# Fitting a helical minibinder to a SWIM-type domain

A surface that mixes greasy side chains with charged ones poses an awkward problem, because a binder must shield the former from water without leaving the latter buried and unpartnered. The site studied here, on a SWIM-type domain-containing protein from a Planctomycetaceae bacterium, was of this kind. All structures and binding effects described below were computed, and none was measured.

Target sequence: MNRSVLELHLMGAFNRTRAKQAEVEAKVAAGQCLIDGCTCKPRSRGLCDHHRMLFYYELRHLDTPEERAKFEADQVRDGKILLPGESVKTKRRARSPFTKVG

Starting binder sequence: SRELYKENRRGVQEIIKTLEKYLKLLPDDDPDKPFYKLILKELRKEDKYYKEIIKDPNAPDEEEYLKIRIEYNKVYIKELKAKIKALEAKQAQ

The two are predicted to dock like this:
Amino acid sequence: MNRSVLELHLMGAFNRTRAKQAEVEAKVAAGQCLIDGCTCKPRSRGLCDHHRMLFYYELRHLDTPEERAKFEADQVRDGKILLPGESVKTKRRARSPFTKVG
Amino acid sequence: SRELYKENRRGVQEIIKTLEKYLKLLPDDDPDKPFYKLILKELRKEDKYYKEIIKDPNAPDEEEYLKIRIEYNKVYIKELKAKIKALEAKQAQ
């Protein structure tokens, strides 16, 4: 397996199951942190400040770039964090036929 | 943190340019071509993200992560350039 560290990092989103993707989309649409059971508002990458700081704490305590990329890719695959700049489609809000703004 | 976002964006932009060159050189039937197109797509999303976050006065402090990502970018650029050089040498034979 000759994937670069950056490619490993990005593959997490490619490997998300449809069920996990649907969960991510639902939580993003609800404005909730991606961590199961958390109802706080996300600060960055789908995580509230607490879980964001915990994620980065765990990340920096891994020994090698490969371990860090794998750890991050696994969390992205599992719907626990988004890639930087990941655009997650949310349902269009149901709008009245009498929409206020065009 | 803003300067690190800018540095990260410059790295991503260089990767995009280098990867676009590599994709042009790859044969259309190369089995890896679709994978590199997916990578390019994600990097273009990231470029757009950094463009917007640089302007955001409320951007979160992610200094340690941004330093990690800058290093990923530097390594990847070197790897892509090596792939391009190898491919160009092969095509010249």

The 93-residue binder met the target through its second and third helices and the loop between them. Each round made substitutions in the running best, initially the starting design, and they were kept only if the variant was predicted to improve on it.

## Round 1: proline 60 to serine, aspartate 61 to asparagine, glutamate 64 to arginine, tyrosine 65 to arginine

In the binder's loop, Pro60 touched target Arg43 and Ser44, and the Asp61 backbone hydrogen-bonded to target Arg52. On the third helix, Glu64 met target Arg60, while Tyr65 bonded to target His9 and Glu72 amid Tyr56, Leu59 and Pro84. Were the binder to take these substitutions, the predicted result would be a loss of binding. It could not be placed reliably, perhaps because positive charge had been added opposite an arginine-rich surface.

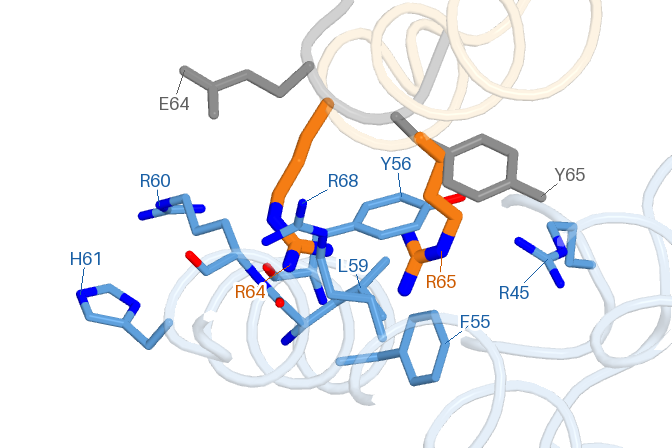
Tyrosine 65 and glutamate 64 to arginine, overlaid on the earlier pose near target Tyr56, Leu59 and Arg60, with old side chains gray, new ones orange and target residues blue. Throughout, dashed lines are the polar contacts of just the one model drawn; the text follows the consensus of the predictions, so the two can differ.

## Round 2: tyrosine 36 to lysine

Tyr36, on the second helix, only grazed target Glu7. The variant was predicted to bind more strongly, and became the running best. Lys36 formed a salt bridge with Glu7, a charge pairing that likely explained the gain.

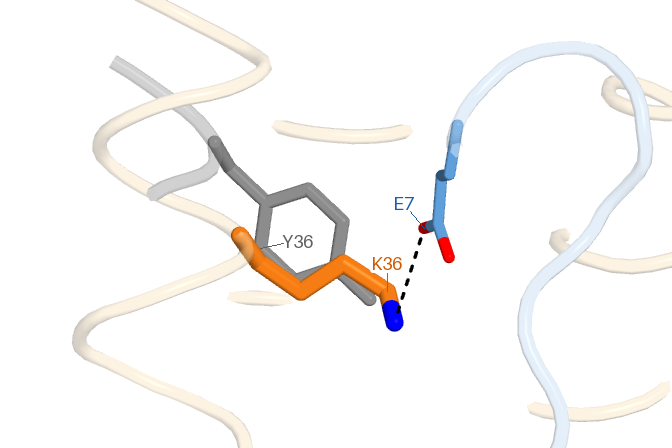
Tyrosine 36 to lysine, beside target Glu7.

## Round 3: phenylalanine 35 to asparagine, leucine 43 to alanine, asparagine 73 to aspartate, tyrosine 76 to phenylalanine

Phe35 covered target Arg3, Glu7, Met11 and Phe14, and Leu43 met target Leu10. Asn73 brushed target Leu6, while Tyr76 lay over target Ser4 and Leu6 and hydrogen-bonded to Glu7. The variant showed far poorer predicted binding. No dependable arrangement emerged; losing nonpolar bulk at binder positions 35 and 43 was a plausible cause.

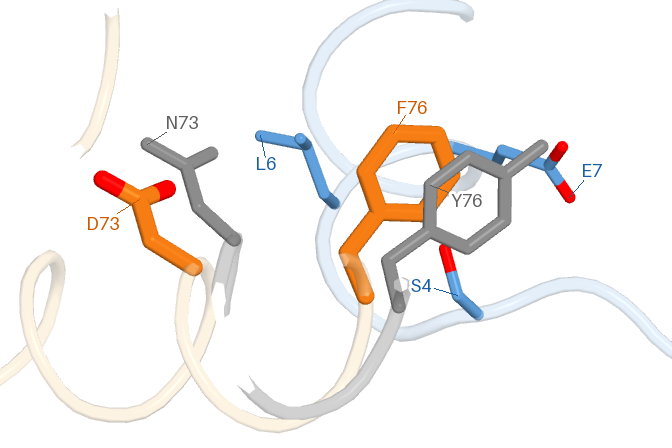
Tyrosine 76 to phenylalanine and asparagine 73 to aspartate, near target Ser4, Leu6 and Glu7.

## Round 4: isoleucine 39 to phenylalanine, tyrosine 49 to asparagine, tyrosines 72 and 76 to leucine

Ile39 sat against target Glu7, Leu10 and Phe14, and Tyr49 against target Pro84 and Val88. Binder Tyr72 and Tyr76 spanned target residues Ser4 to Glu7 and His9. Adding these substitutions was expected to make binding much weaker. The binder's position became uncertain, possibly because so many broad tyrosine surfaces disappeared together.

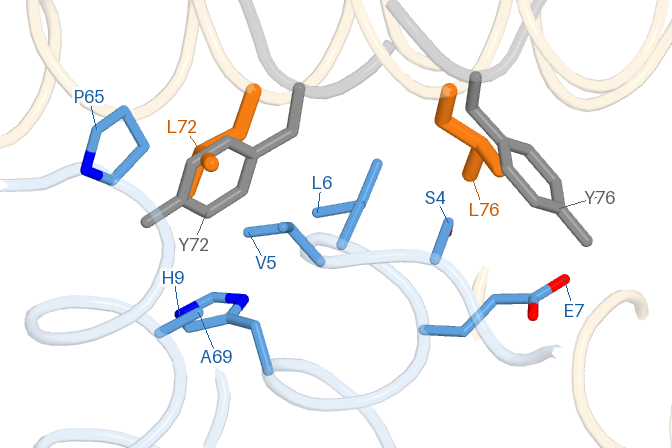
Tyrosines 72 and 76 to leucine, near target Val5, Leu6, Glu7 and His9.

## Round 5: aspartate 32, isoleucine 39 and aspartate 61 to tryptophan, tyrosine 72 to leucine

Asp32 skimmed target Arg3, Ile39 met target Glu7, Leu10 and Phe14, Asp61 bonded to target Arg52, and Tyr72 covered target Val5, Leu6 and His9. With these substitutions, the modelled result was a loss of binding. Trp39 touched target Leu6 but no longer Phe14, the other tryptophans contributed little contact, and Leu72 met target Pro65 instead. The Lys36 salt bridge vanished, suggesting that the added bulk disturbed the fit.

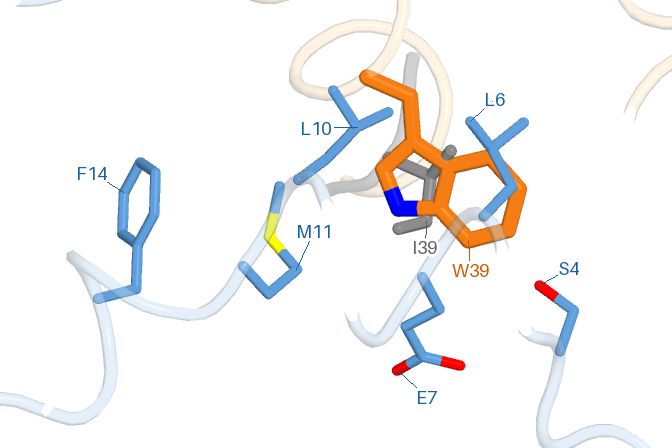
Isoleucine 39 to tryptophan, among target Leu6, Glu7, Leu10 and Phe14.

## Round 6: glutamate 46 to arginine

Glu46, on the second helix, scarcely reached target Leu10. The variant was predicted to bind far less strongly. Arg46 hydrogen-bonded to target His9 and touched Pro84, while binder Arg69 abandoned target Leu6 to bond with the same histidine. Two positive charges converging there may have cost more than the new bonds repaid.

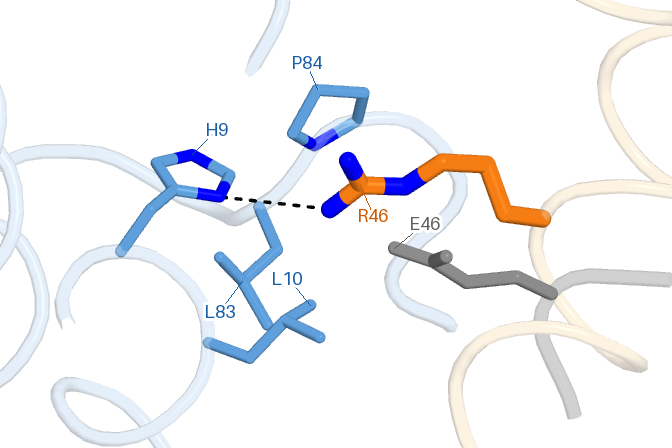
Glutamate 46 to arginine, near target His9, Leu10 and Pro84.

## Round 7: isoleucine 15 to alanine

Ile15, on the first helix, had only marginal contact with target Leu6. The variant showed poorer computed binding. Ala15 made no lasting contact, and binder Leu43, Glu64 and Arg69 lost their holds on target Leu10, Arg60 and Leu6, respectively. The isoleucine may have braced the binding helices.

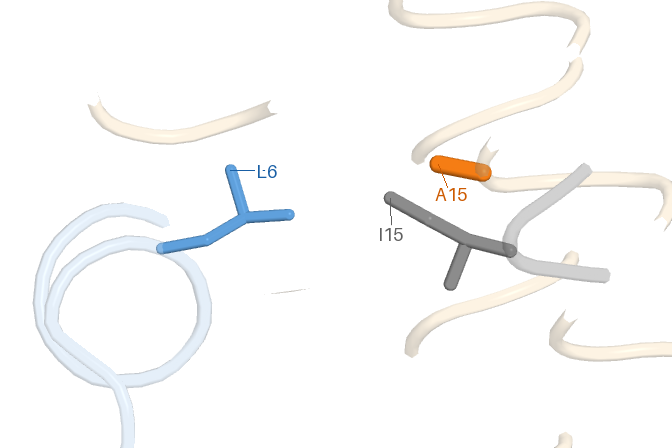
Isoleucine 15 to alanine, near target Leu6.

## Round 8: tyrosine 65 to threonine

In the running best, Tyr65 nestled among target His9, Arg45 and Pro84. Introducing threonine was expected to make binding much weaker. The binder shifted, leaving Thr65 just within reach of target Phe14 and breaking the links to target Arg52 and Arg60. The large ring had apparently helped to seat this end of the binder.

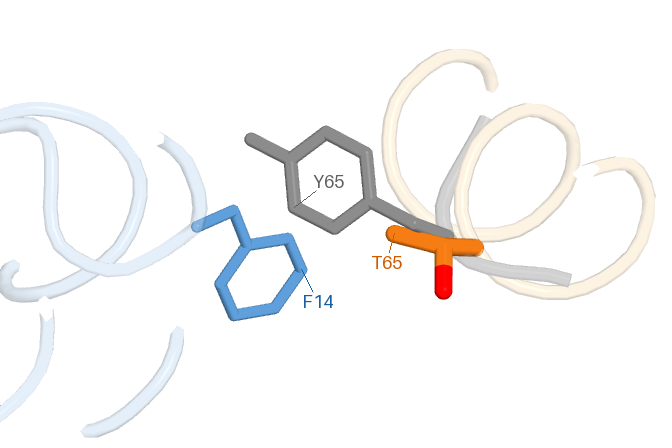
Tyrosine 65 to threonine, with the old binder overlaid on the new pose near target Phe14.

## Round 9: tyrosine 65 to proline

The same Tyr65, between target His9, Arg45 and Pro84, was replaced again. Were the binder to take proline, the predicted result would be a large loss of binding. Binder Pro65 reached only target Tyr56. Like threonine, it was probably too small to replace the ring.

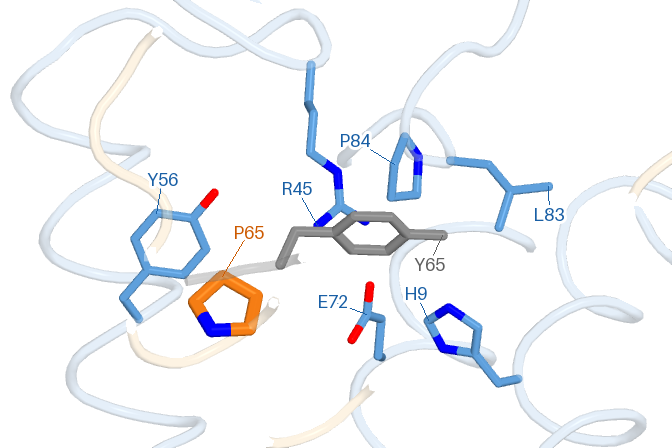
Tyrosine 65 to proline, among target His9, Arg45, Tyr56 and Pro84.

## Round 10: lysine 36 to isoleucine

Lys36 held the salt bridge to target Glu7. The variant was expected to bind less strongly. Ile36 found no stable partner, which, together with the original tyrosine, suggested that charge mattered more here than nonpolar bulk.

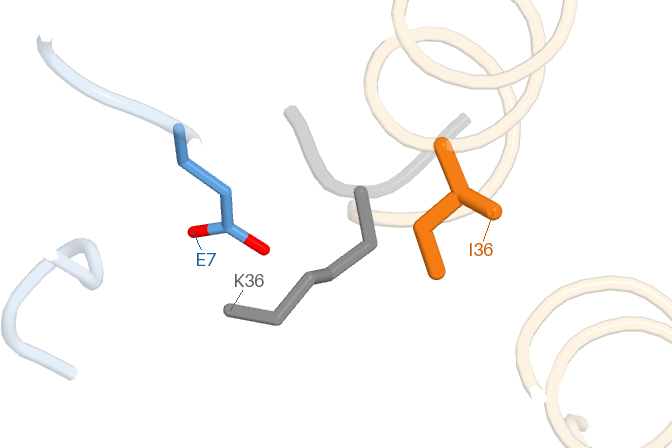
Lysine 36 to isoleucine, beside target Glu7.

## Round 11: glutamate 46 to arginine, arginine 69 to tyrosine, glutamate 71 to isoleucine, tyrosine 76 to serine

Glu46 grazed target Leu10, Arg69 leaned on target Leu6, Glu71 had no regular partner, and Tyr76 covered target Ser4, Leu6 and Glu7. The variant showed better predicted binding and became the running best.

In a shifted pose, Arg46 hydrogen-bonded to target His9, while Tyr69 lay against target His9 and Pro84 and bonded to Glu72. Ile71 met target Pro65, and Ser76 bonded to the target's Leu6 backbone. Arg46 had been unfavorable alone, so removing Arg69 may have relieved repulsion, although no single substitution could be credited.

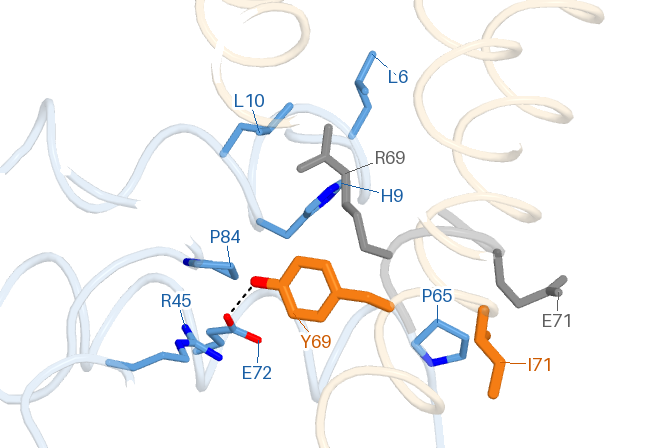
Arginine 69 to tyrosine and glutamate 71 to isoleucine, near target His9, Pro65, Glu72 and Pro84.

## Round 12: alanine 59 to methionine, asparagine 73 to alanine, valine 75 to glutamine

Ala59, in the loop, made no persistent contact; Asn73 brushed target His9, and Val75 touched target Val5 and Pro65. Adding these substitutions was expected to weaken binding. Met59 and Ala73 engaged nothing consistently, and Gln75 kept only target Val5. Other contacts were exchanged, leaving the cause unclear.

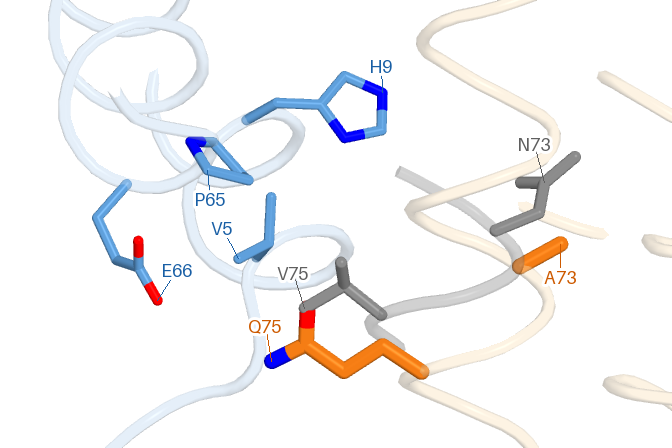
Valine 75 to glutamine and asparagine 73 to alanine, near target Val5, His9 and Pro65.

## Round 13: glutamate 42 to leucine

Glu42, on the second helix, rested against target Phe14. With leucine there, the computed result was a loss of binding. Leu42 touched both target Leu10 and Phe14, but binder Ile39 lost target Leu6, and binder Glu79 lost its bond to the target's Val5 backbone. These losses may have outweighed the local gain.

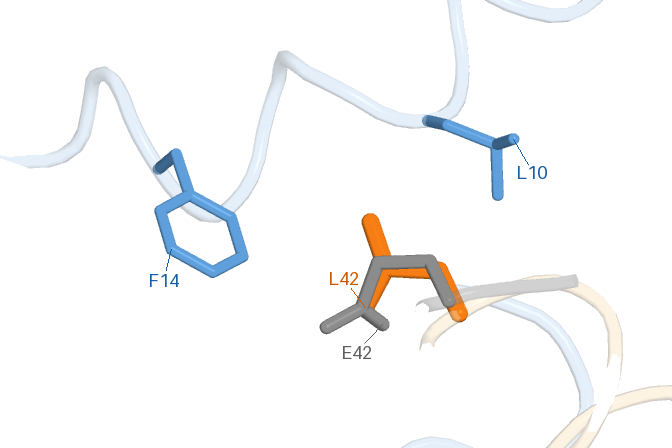
Glutamate 42 to leucine, beside target Leu10 and Phe14.

## Round 14: isoleucine 39 to valine, arginine 46 to histidine, tyrosine 72 to phenylalanine

Ile39 touched target Leu6, Glu7 and Leu10, and Arg46 bonded to target His9. Tyr72 lay on target Val5 and His9, hydrogen-bonding to target Glu72 and the backbone of Arg68 and Ala69. The variant was predicted to bind far less strongly. Val39 kept only target Leu10, His46 touched target Pro84 without bonding to His9, and Phe72 traded its hydrogen bonds for contact with target Leu6. The shorter reach at binder positions 39 and 46 may have contributed.

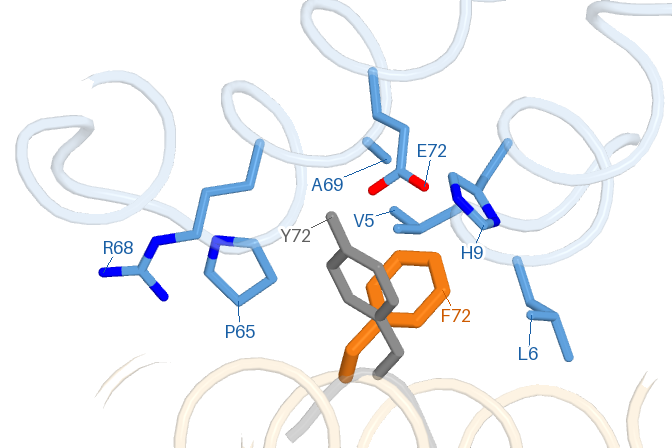
Tyrosine 72 to phenylalanine, among target Val5, Leu6, His9, Arg68 and Glu72.

## Round 15: alanine 92 to serine

Ala92 lay near the binder's C-terminus, without regular target contact. The variant showed essentially unchanged predicted binding and was not kept. Ser92 likewise stayed clear of the interface.

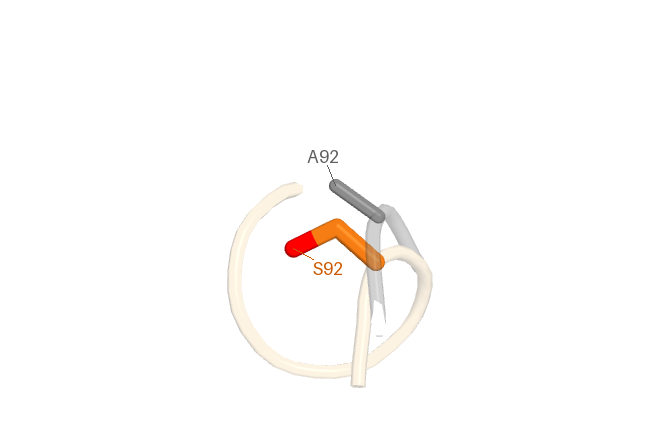
Alanine 92 to serine, with no target residue close enough to be drawn.

## Round 16: leucine 38 to lysine, tyrosine 72 to phenylalanine, valine 75 to glutamine

Leu38 touched target Phe14, Tyr72 retained its hydrogen bonds beside target Val5 and His9, and Val75 met target Val5 and Pro65. Adding these substitutions was expected to tighten binding, and the variant became the running best.

Lys38 still touched target Phe14, which binder Phe35 and Ile39 now also reached. Phe72 covered target Val5, Leu6 and His9, while Gln75 kept the valine's contacts and hydrogen-bonded to target Glu66. Fuller coverage of the nonpolar patch may have helped. Phe72 and Gln75 had each appeared in unfavorable combinations, however, and Lys38 was never tested alone.

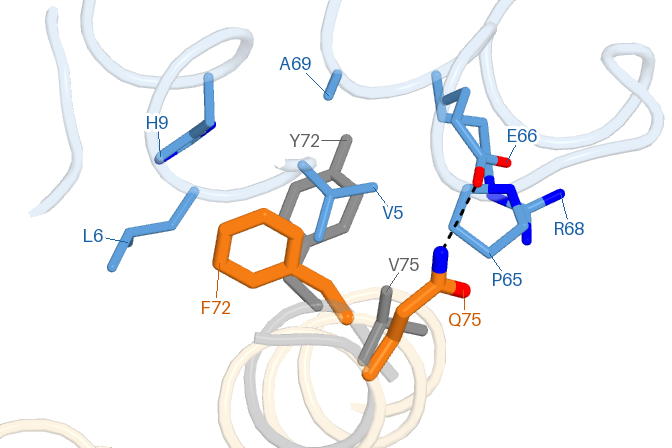
Tyrosine 72 to phenylalanine and valine 75 to glutamine, near target Val5, Leu6, His9 and Glu66.

## Round 17: glutamate 42 to histidine, leucine 43 to asparagine, phenylalanine 72 to lysine

Glu42 met target Leu10 and Phe14, Leu43 met target Leu6, and Phe72 covered target Val5, Leu6 and His9. Were the binder to take these substitutions, the predicted result would be a large loss of binding. No trustworthy complex was obtained, plausibly because polar groups replaced the nonpolar ones around target Leu6.

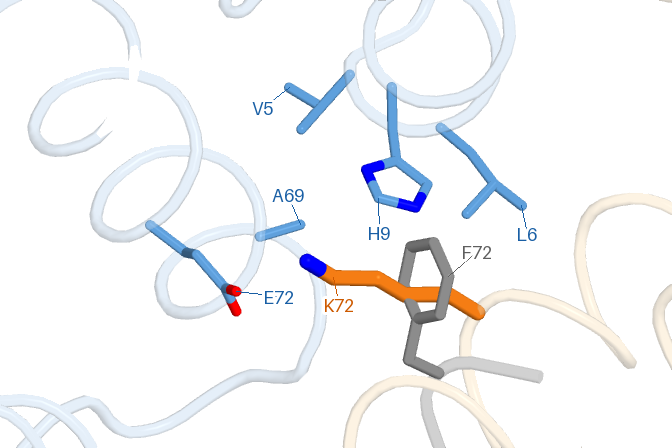
Phenylalanine 72 to lysine, near target Val5, Leu6 and His9.

## Round 18: tyrosine 49 to arginine, phenylalanine 72 to isoleucine, glutamine 75 to arginine

Tyr49 lay on target Pro84 and Gly85, Phe72 on target Val5, Leu6 and His9, and Gln75 on target Val5 and Pro65, bonding to Glu66. The variant was expected to bind far less strongly. Arg49 lost target Pro84, Ile72 lost target His9, and Arg75 exchanged its nonpolar contacts for a salt bridge with target Glu66. The charge pair apparently could not compensate for the lost packing.

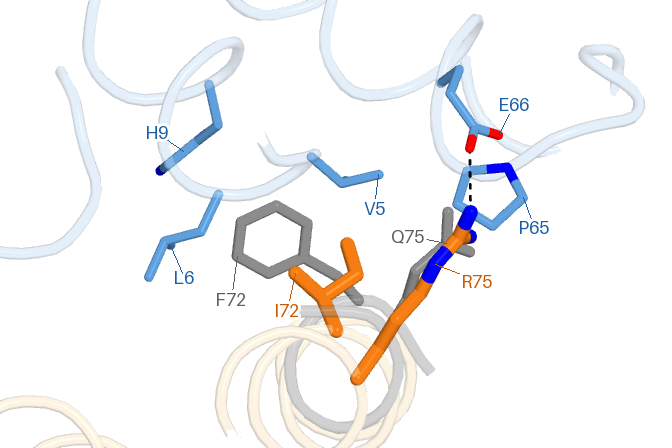
Phenylalanine 72 to isoleucine and glutamine 75 to arginine, near target Val5, His9 and Glu66.

## Round 19: phenylalanine 35 to leucine, glutamate 62 to arginine, tyrosine 69 to glutamate

Phe35 covered target Glu7, Met11 and Phe14. Glu62, in the loop, paired with target Arg52 and hydrogen-bonded to Ser44 and Tyr56, while Tyr69 engaged target His9, Glu72 and Pro84. The variant showed far poorer modelled binding, and its placement was unreliable. Repulsion was a likely contributor, since the earlier pose would put Arg62 near target Arg52 and Glu69 near target Glu72.

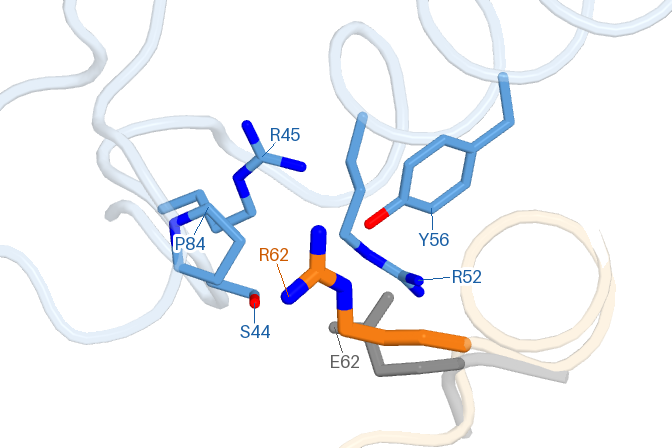
Glutamate 62 to arginine, overlaid on the earlier pose near target Ser44, Arg52 and Tyr56.

## The resulting design

The overall best came from round 16 and carried the substitutions of rounds 2, 11 and 16. It was predicted to bind far better than the starting design, with a confidently modelled interface.

Final binder sequence: SRELYKENRRGVQEIIKTLEKYLKLLPDDDPDKPFKKKILKELRKRDKYYKEIIKDPNAPDEEEYLKIYIIFNKQSIKELKAKIKALEAKQAQ

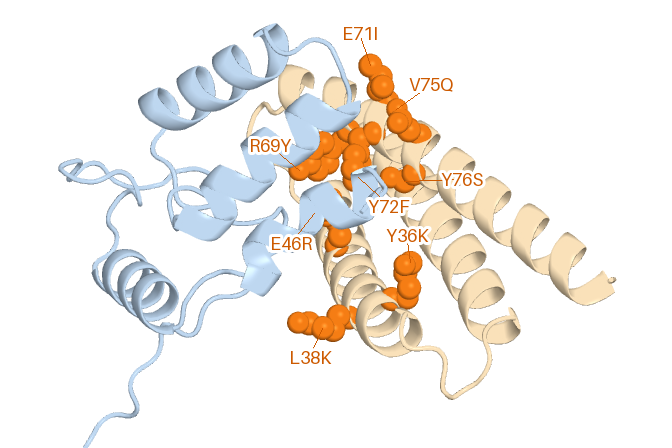
The final complex, with the target pale blue, the binder pale orange and side chains differing from the start as orange spheres.

## What the target asked of a binder

The predictions favored nonpolar cover for target Val5, Leu6, Leu10, Met11 and Phe14, supplied by binder Phe35, Ile39, Leu43 and an aromatic ring at position 72, with Ile15 apparently in support. They also favored tyrosines at binder positions 49, 65 and 69 around target Pro84, although only position 65 was tested alone.

Around these contacts, the preferred designs matched polar partners: binder Lys36 with target Glu7, Glu62 with target Arg52, Glu64 with target Arg60, and Gln75 with target Glu66. The evidence was firmest for Lys36. Binder Arg46 suited target His9 only in the combination that also replaced Arg69.

The predictions argued against shrinking binder Tyr65 or Ile15, stripping away aromatic rings without a replacement contact, and setting like charges against target Arg52, Arg60 or Glu72. Extra hydrophobicity was not enough in itself, as isoleucine at binder position 36 and leucine at 42 each weakened predicted binding.